# Fitting a minibinder to a Streptomyces acyl carrier protein

One serine sets this site apart. In acyl carrier proteins, the serine of the Asp-Ser-Leu motif bears the phosphopantetheine arm that holds a growing acyl chain.

Our target was an acyl carrier protein from Streptomyces: MNGTSETYDRLVDLLVDRFEVDRAEIAPDTRFEDLDMDSLFLVELLLVIQSEFKADIGEDAATPGDTVAAVAALIEGRRPLTSPGAGAAAATGDRA

The starting design was an 85-residue helical minibinder: DKKEFEELMKKLLKKYKKADPEEKKKFNKFLDYWRKKFRRYRRAKRKYKKNPKPTDKKEIEKIKEELFYDPGFRKKIEKMLKELQ

Predicted structure:
Amino acid sequence: MNGTSETYDRLVDLLVDRFEVDRAEIAPDTRFEDLDMDSLFLVELLLVIQSEFKADIGEDAATPGDTVAAVAALIEGRRPLTSPGAGAAAATGDRA
Amino acid sequence: DKKEFEELMKKLLKKYKKADPEEKKKFNKFLDYWRKKFRRYRRAKRKYKKNPKPTDKKEIEKIKEELFYDPGFRKKIEKMLKELQ
Repeated sequence: MNGTSETYDRLVDLLVDRFEVDRAEIAPDTRFEDLDMDSLFLVELLLVIQSEFKADIGEDAATPGDTVAAVAALIEGRRPLTSPGAGAAAATGDRA
Repeated sequence: DKKEFEELMKKLLKKYKKADPEEKKKFNKFLDYWRKKFRRYRRAKRKYKKNPKPTDKKEIEKIKEELFYDPGFRKKIEKMLKELQ
């Protein structure tokens, strides 16, 4: 486990399985343009990510110059929250 | 050209993202067809990059024509875009 997260690992699996990217070419610092993924292909990838991770990622959230790790981080920041103790602090500090 | 095709596909994918599940079913058959061709294109390009062979270059050009310059394919995309407006 070289510092990868579950999200990163799943993103790699998607790239391999759905987009037929060679797993050996994928590293956290690999850019999507290095995989011959232009902006069009990346938009489709973002749609697949929305479906698989239930993450509401905008179509312009990433560019071909972004790395696989950067997109994995976007997914983690945009996932529907199922965090432990979710909603615990929701009303705290609310002032008119 | 390739740039025009990319813009058409971006518009289609934007509408796909906003489409409800029933509308997405209409797109899925087309998108699967496109993905299959695009995967062949990428695979051929990667193979050529690692070991440049003339036959692989010919395959890249053939798929490129099918993806980006086929008038019938473009026409399908344009029709789908109009139906989703």

Around the serine, Ser39, the target mixed acidic and hydrophobic side chains. Every structure here was computed, and every change in binding reflects how a structure prediction model rated the interface, with nothing measured. A script chose the mutations, applying each set to the running best, at first the starting design.

## M9L, K10G, K14N and R35E

The first mutant altered three positions in the binder's first helix and one in its second. The starting design had no reliable placement on the target, so the old contacts were unknown. Predicted binding was essentially unchanged, and this mutant could not be placed either.

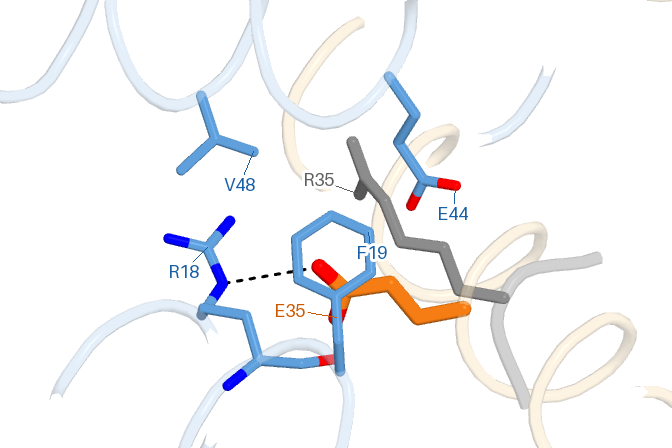
R35E, with the old side chain in gray, the new in orange, and target Arg18, Phe19, Glu44 and Val48 in blue. Dashes in these pictures mark polar contacts in a single prediction; the text follows the consensus of the predictions, so the two can differ.

## R39A and R46K

Two second-helix arginines, again without known partners, became alanine and lysine. The pair was predicted to be neither helpful nor harmful, and the docking remained uncertain.

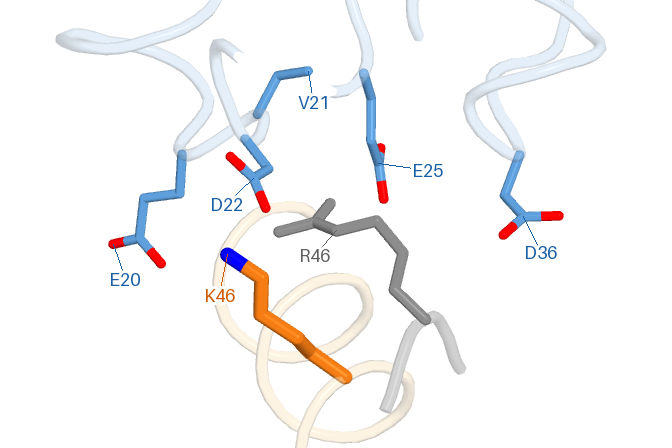
R46K with target Glu20, Val21 and Asp22.

## K10M and R35K

Next, first-helix Lys10 lost its charge while position 35 stayed positive. Expected affinity stayed about level. Met10 rested against target Val43 and Glu59, and Lys35 grazed target Glu44, but the starting design remained the running best.

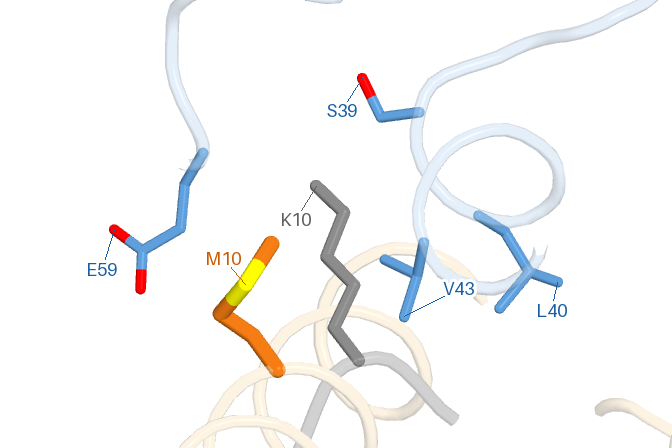
K10M with target Ser39, Leu40, Val43 and Glu59.

## E6K and K10E

Here two charges traded places, one turn apart on the first helix. The swap was predicted to boost binding and became the running best. Lys6 formed a salt bridge with target Asp38 and leaned on Leu40, while Glu10 hydrogen-bonded to target Ser39 and the Leu40 backbone. Backbone amides at the start of a helix welcome a carboxylate, so both charges plausibly now faced suitable partners.

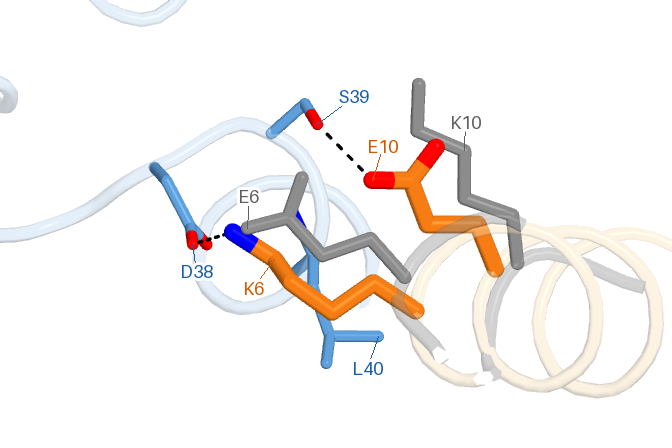
K10E and E6K with target Asp38, Ser39 and Leu40.

## L13Y and R42Q

In the first helix, Leu13 lay against target Val43 and Glu44. In the second, Arg42 hydrogen-bonded to the target backbone at Phe19, Leu35 and Asp36. Replacing both was expected to reduce affinity sharply, and no dependable placement survived. Tyrosine may have crowded the interface, or glutamine may have lacked arginine's reach.

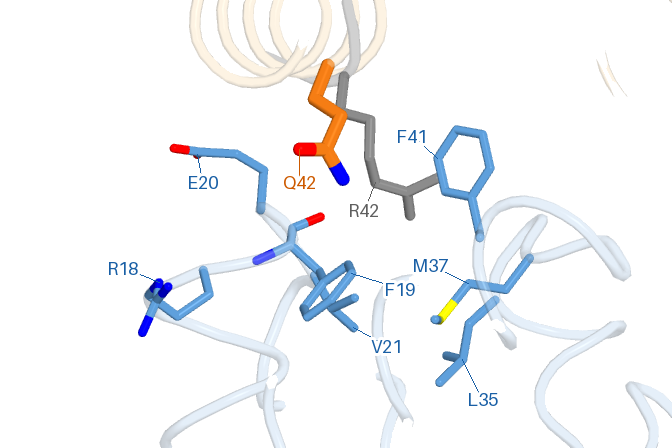
R42Q overlaid on the earlier pose, with target Phe19, Glu20, Leu35 and Phe41.

## K17Q and R42Y

This mutant changed Arg42 along with first-helix Lys17, which touched target Leu46 and Leu47, paired with Asp56 and bonded to the Ile57 backbone. It underperformed in silico. Gln17 kept only target Leu47, while Tyr42 exchanged the backbone bonds for a hydrogen bond to target Asp38. The lost polar contacts probably outweighed the gains.

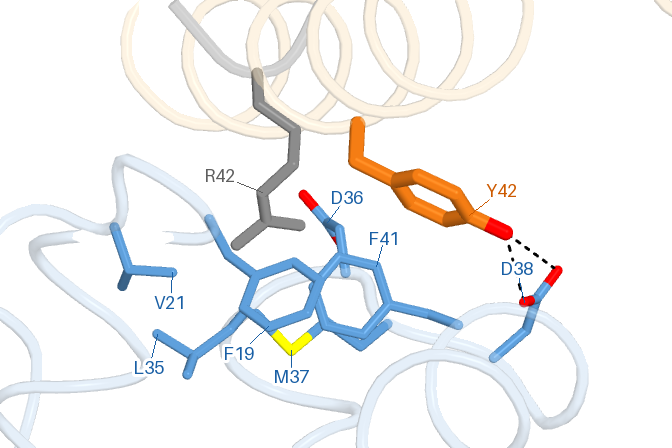
R42Y with target Asp36, Met37, Asp38 and Phe41.

## F5Q, K17M, F38R and R39K

Lys17 now changed with three others. Phe5 had no steady partner, second-helix Phe38 lay on target Phe41, and Arg39 brushed target Arg18 and Glu20. Predicted binding improved, and all four mutations were carried forward.

Met17 nestled against target Leu46, Leu47 and Glu59, Arg38 formed a salt bridge with target Glu44, and Lys39 bonded to the backbone of target Asp17. Gln5 stayed unengaged. Methionine beside leucines and arginine beside an acid both made chemical sense, though neither was tested alone.

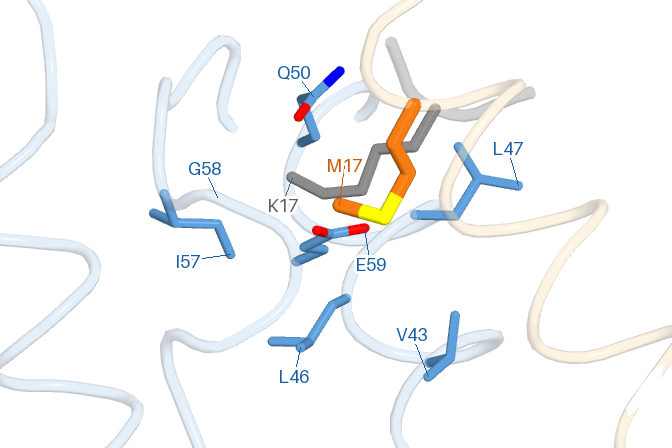
K17M with target Leu46, Leu47, Gln50 and Glu59.

## K6T and K39Y

Recall that Lys6 paired with target Asp38, and Lys39 held the backbone of target Asp17. Threonine and tyrosine in their places were predicted to be very harmful. The binder no longer docked convincingly, perhaps because two positive charges had vanished opposite an acidic surface.

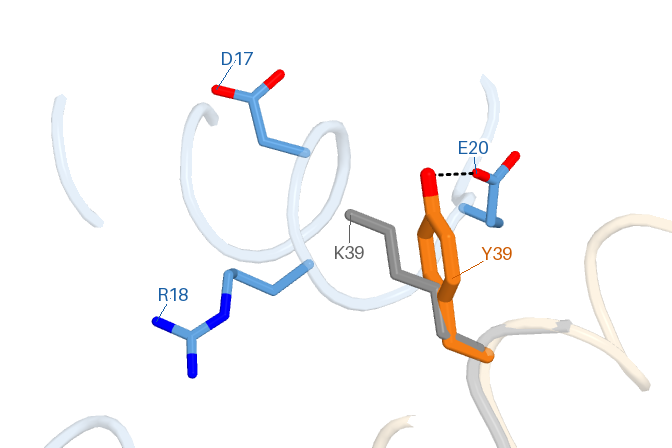
K39Y with target Asp17, Arg18 and Glu20.

## M9L, L13F, R42K and R43I

On the first helix, Met9 touched target Leu40, and Leu13 target Val43 and Glu44. On the second, Arg42 and Arg43 paired with target Glu44 and Glu20, respectively. Mutating all four greatly reduced predicted binding and left no trustworthy contacts to inspect. Once again a ring at position 13 had coincided with losing Arg42, so the blame could not be divided.

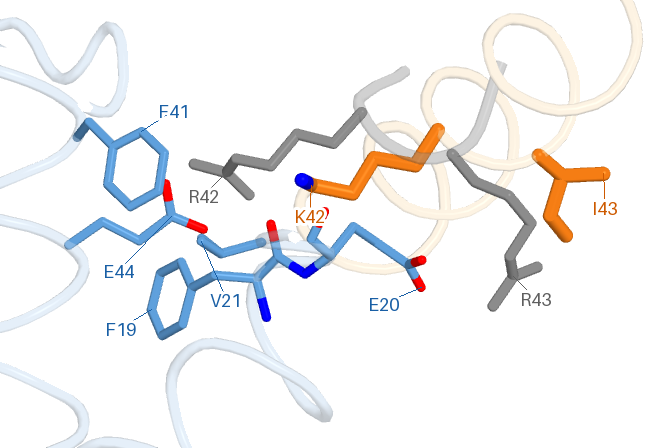
R42K and R43I overlaid on the earlier pose, with target Glu20, Phe41 and Glu44.

## E10K and K14R

Glu10 held target Ser39, and Lys14, a turn along, lay against target Val43 and Glu59. These mutations were predicted to diminish binding. The binder shifted: Lys10 paired with target Asp60 and Arg14 with target Glu59, but the serine hydrogen bond disappeared, as did the bridge from Lys6 to target Asp38. New salt bridges apparently could not repay that loss.

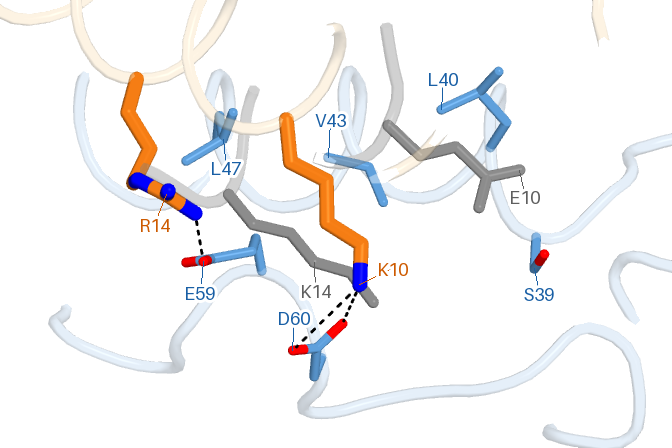
E10K and K14R with target Ser39, Val43, Glu59 and Asp60.

## R38P and R42A

Both arginines formed salt bridges with target Glu44. With proline and alanine instead, the mutant underperformed badly in silico and had no credible placement. Neither replacement could pair with an acid, and proline may also have distorted the second helix.

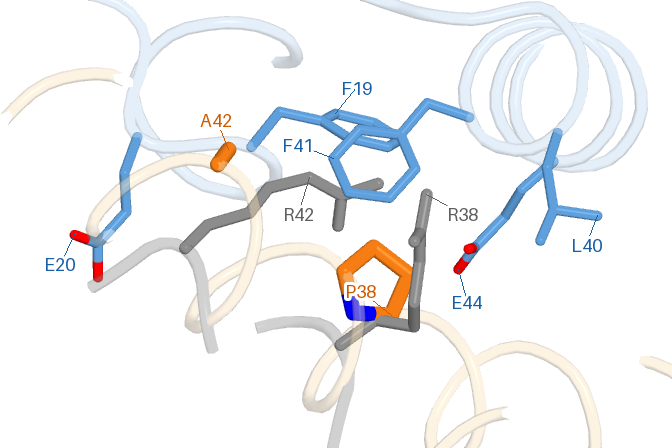
R42A and R38P with target Phe19, Phe41 and Glu44.

## E10D and R38L

What about shortening Glu10, the partner of target Ser39, while removing the charge that Arg38 offered target Glu44? The combination was expected to reduce affinity. Asp10 only skimmed the serine, and Leu38 touched target Phe41 and Glu44 without a salt bridge. Aspartate was probably one carbon too short to keep the hydrogen bonds.

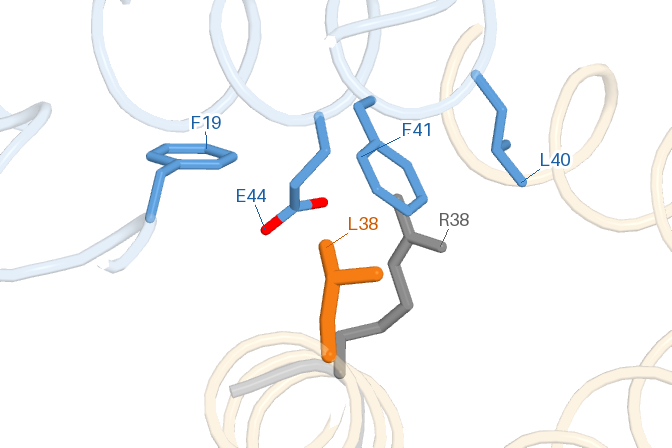
R38L with target Leu40, Phe41 and Glu44.

## E10L and K14D

This time Glu10, at target Ser39, became hydrophobic, and Lys14, beside target Glu59, became acidic. Predicted binding fell steeply, and the binder's position became uncertain. Leucine's side chain could not hydrogen-bond to the serine, and Asp14 may have repelled target Glu59.

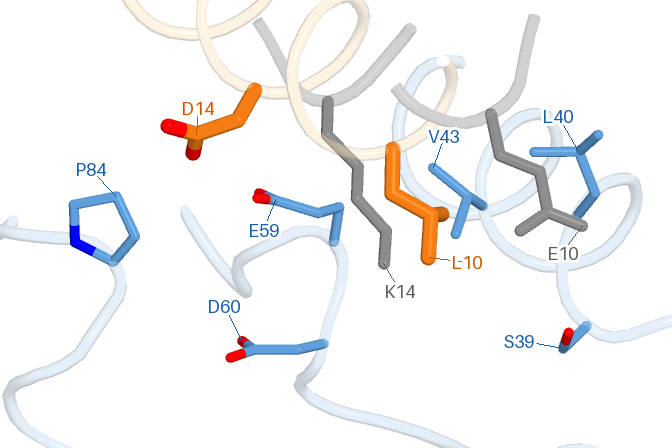
E10L and K14D with target Ser39, Leu40, Glu59 and Asp60.

## Y16R and R35M

First-helix Tyr16 rested on target Leu47, while Arg35 made only glancing contact with target Glu44 and Leu47. The mutant outperformed the running best in silico and replaced it. Arg16 retained the leucine contact, Met35 settled against target Glu44, and binder Trp34 gained a hydrogen bond to that glutamate. A closer fit there may explain the gain, although some packing on target Leu40 was lost.

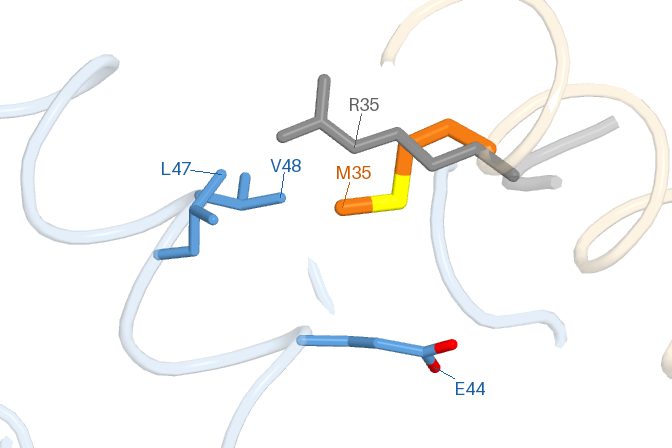
R35M with target Glu44, Leu47 and Val48.

## E10D and K39G

Glu10 still held target Ser39, and Lys39 touched target Asp17 and Glu20. Shortening both was predicted to diminish binding severely, with no reliable docking left. Aspartate's limited reach may have been compounded by glycine, which removed a charged side chain and tends to loosen helices.

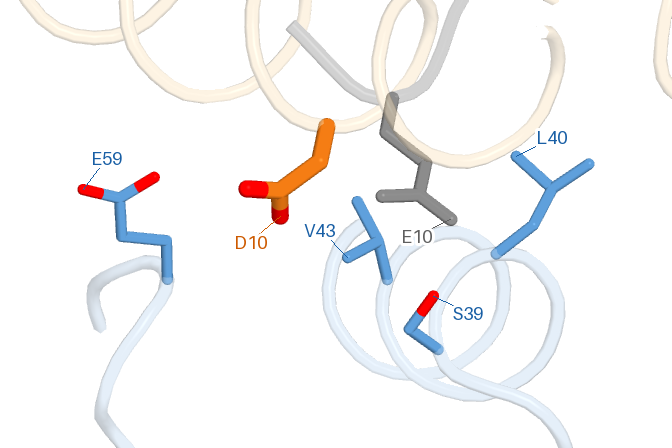
E10D overlaid on the earlier pose, with target Ser39, Leu40 and Val43.

## K14R and R16L

Lys14 lay on target Val43 and Glu59, and Arg16 on target Leu47. These mutations were expected to enhance affinity, and both were kept. Arg14 added a salt bridge and a backbone hydrogen bond to target Glu59, whereas Leu16 found no lasting partner. Arginine's branched tip plausibly helped, which suggests that E10K was the liability when K14R appeared earlier.

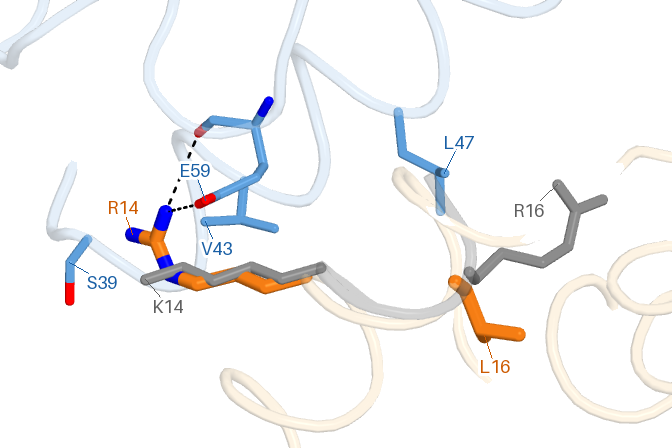
K14R and R16L with target Val43, Leu47 and Glu59.

## M35H and R38M

Met35 and Arg38 both touched target Glu44, the arginine through a salt bridge. Replacing them was predicted to be harmless but no real gain, so the running best stood. His35 hydrogen-bonded to target Glu44, and Met38 lay against target Phe41 and Glu44, perhaps offsetting the lost bridge.

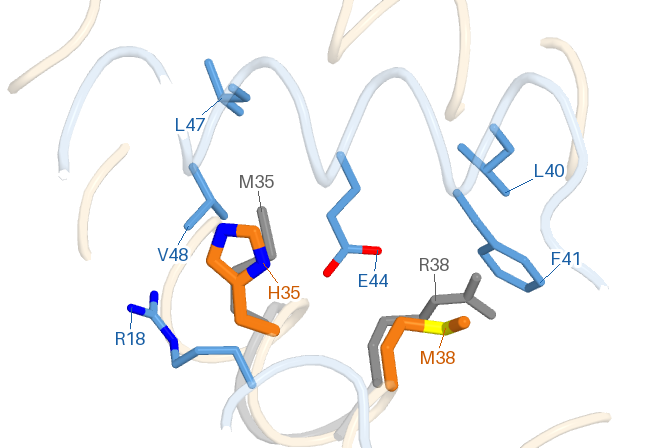
M35H and R38M with target Phe41, Glu44 and Leu47.

## What the target wanted

The overall best emerged from the K14R and R16L mutant, and differed from the start by F5Q, E6K, K10E, K14R, Y16L, K17M, R35M, F38R and R39K. It had a confidently modelled interface and far better predicted binding than the starting design.

Its sequence was: DKKEQKELMEKLLRKLMKADPEEKKKFNKFLDYWMKKRKRYRRAKRKYKKNPKPTDKKEIEKIKEELFYDPGFRKKIEKMLKELQ

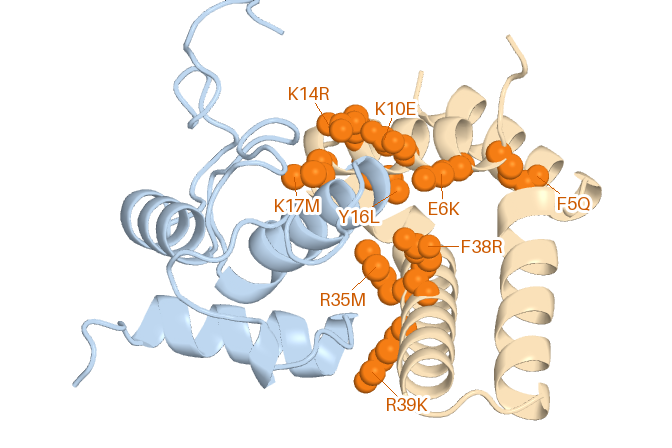
The final complex, with the target in pale blue, the binder in pale orange and the mutated side chains as orange spheres.

The predictions favored a glutamate at binder position 10, long enough to reach target Ser39, with Lys6 nearby to meet target Asp38. They favored positive partners for other target acids too: Arg14 for Glu59, Arg38 and Arg42 for Glu44, Lys39 and Arg46 around Glu20, and Lys50 for Asp22. Nonpolar binder side chains covered the target's hydrophobic strip, with Leu13 on Val43, Met17 on Leu46 and Leu47, Leu31 on Leu47, and Trp34 and Phe68 on Leu40. Binder positions 35 and 38 allowed some exchange of polar and nonpolar roles.

The predictions disfavored mutants that replaced the binder's Glu10 or Arg42, even with the same charge, or stripped the charge from Lys6 or Lys39. They also went against a ring at position 13, aspartate at 14 and proline at 38. Because mutations always came in groups, these lessons remained inferences, best supported where several mutants agreed, as at positions 10 and 42.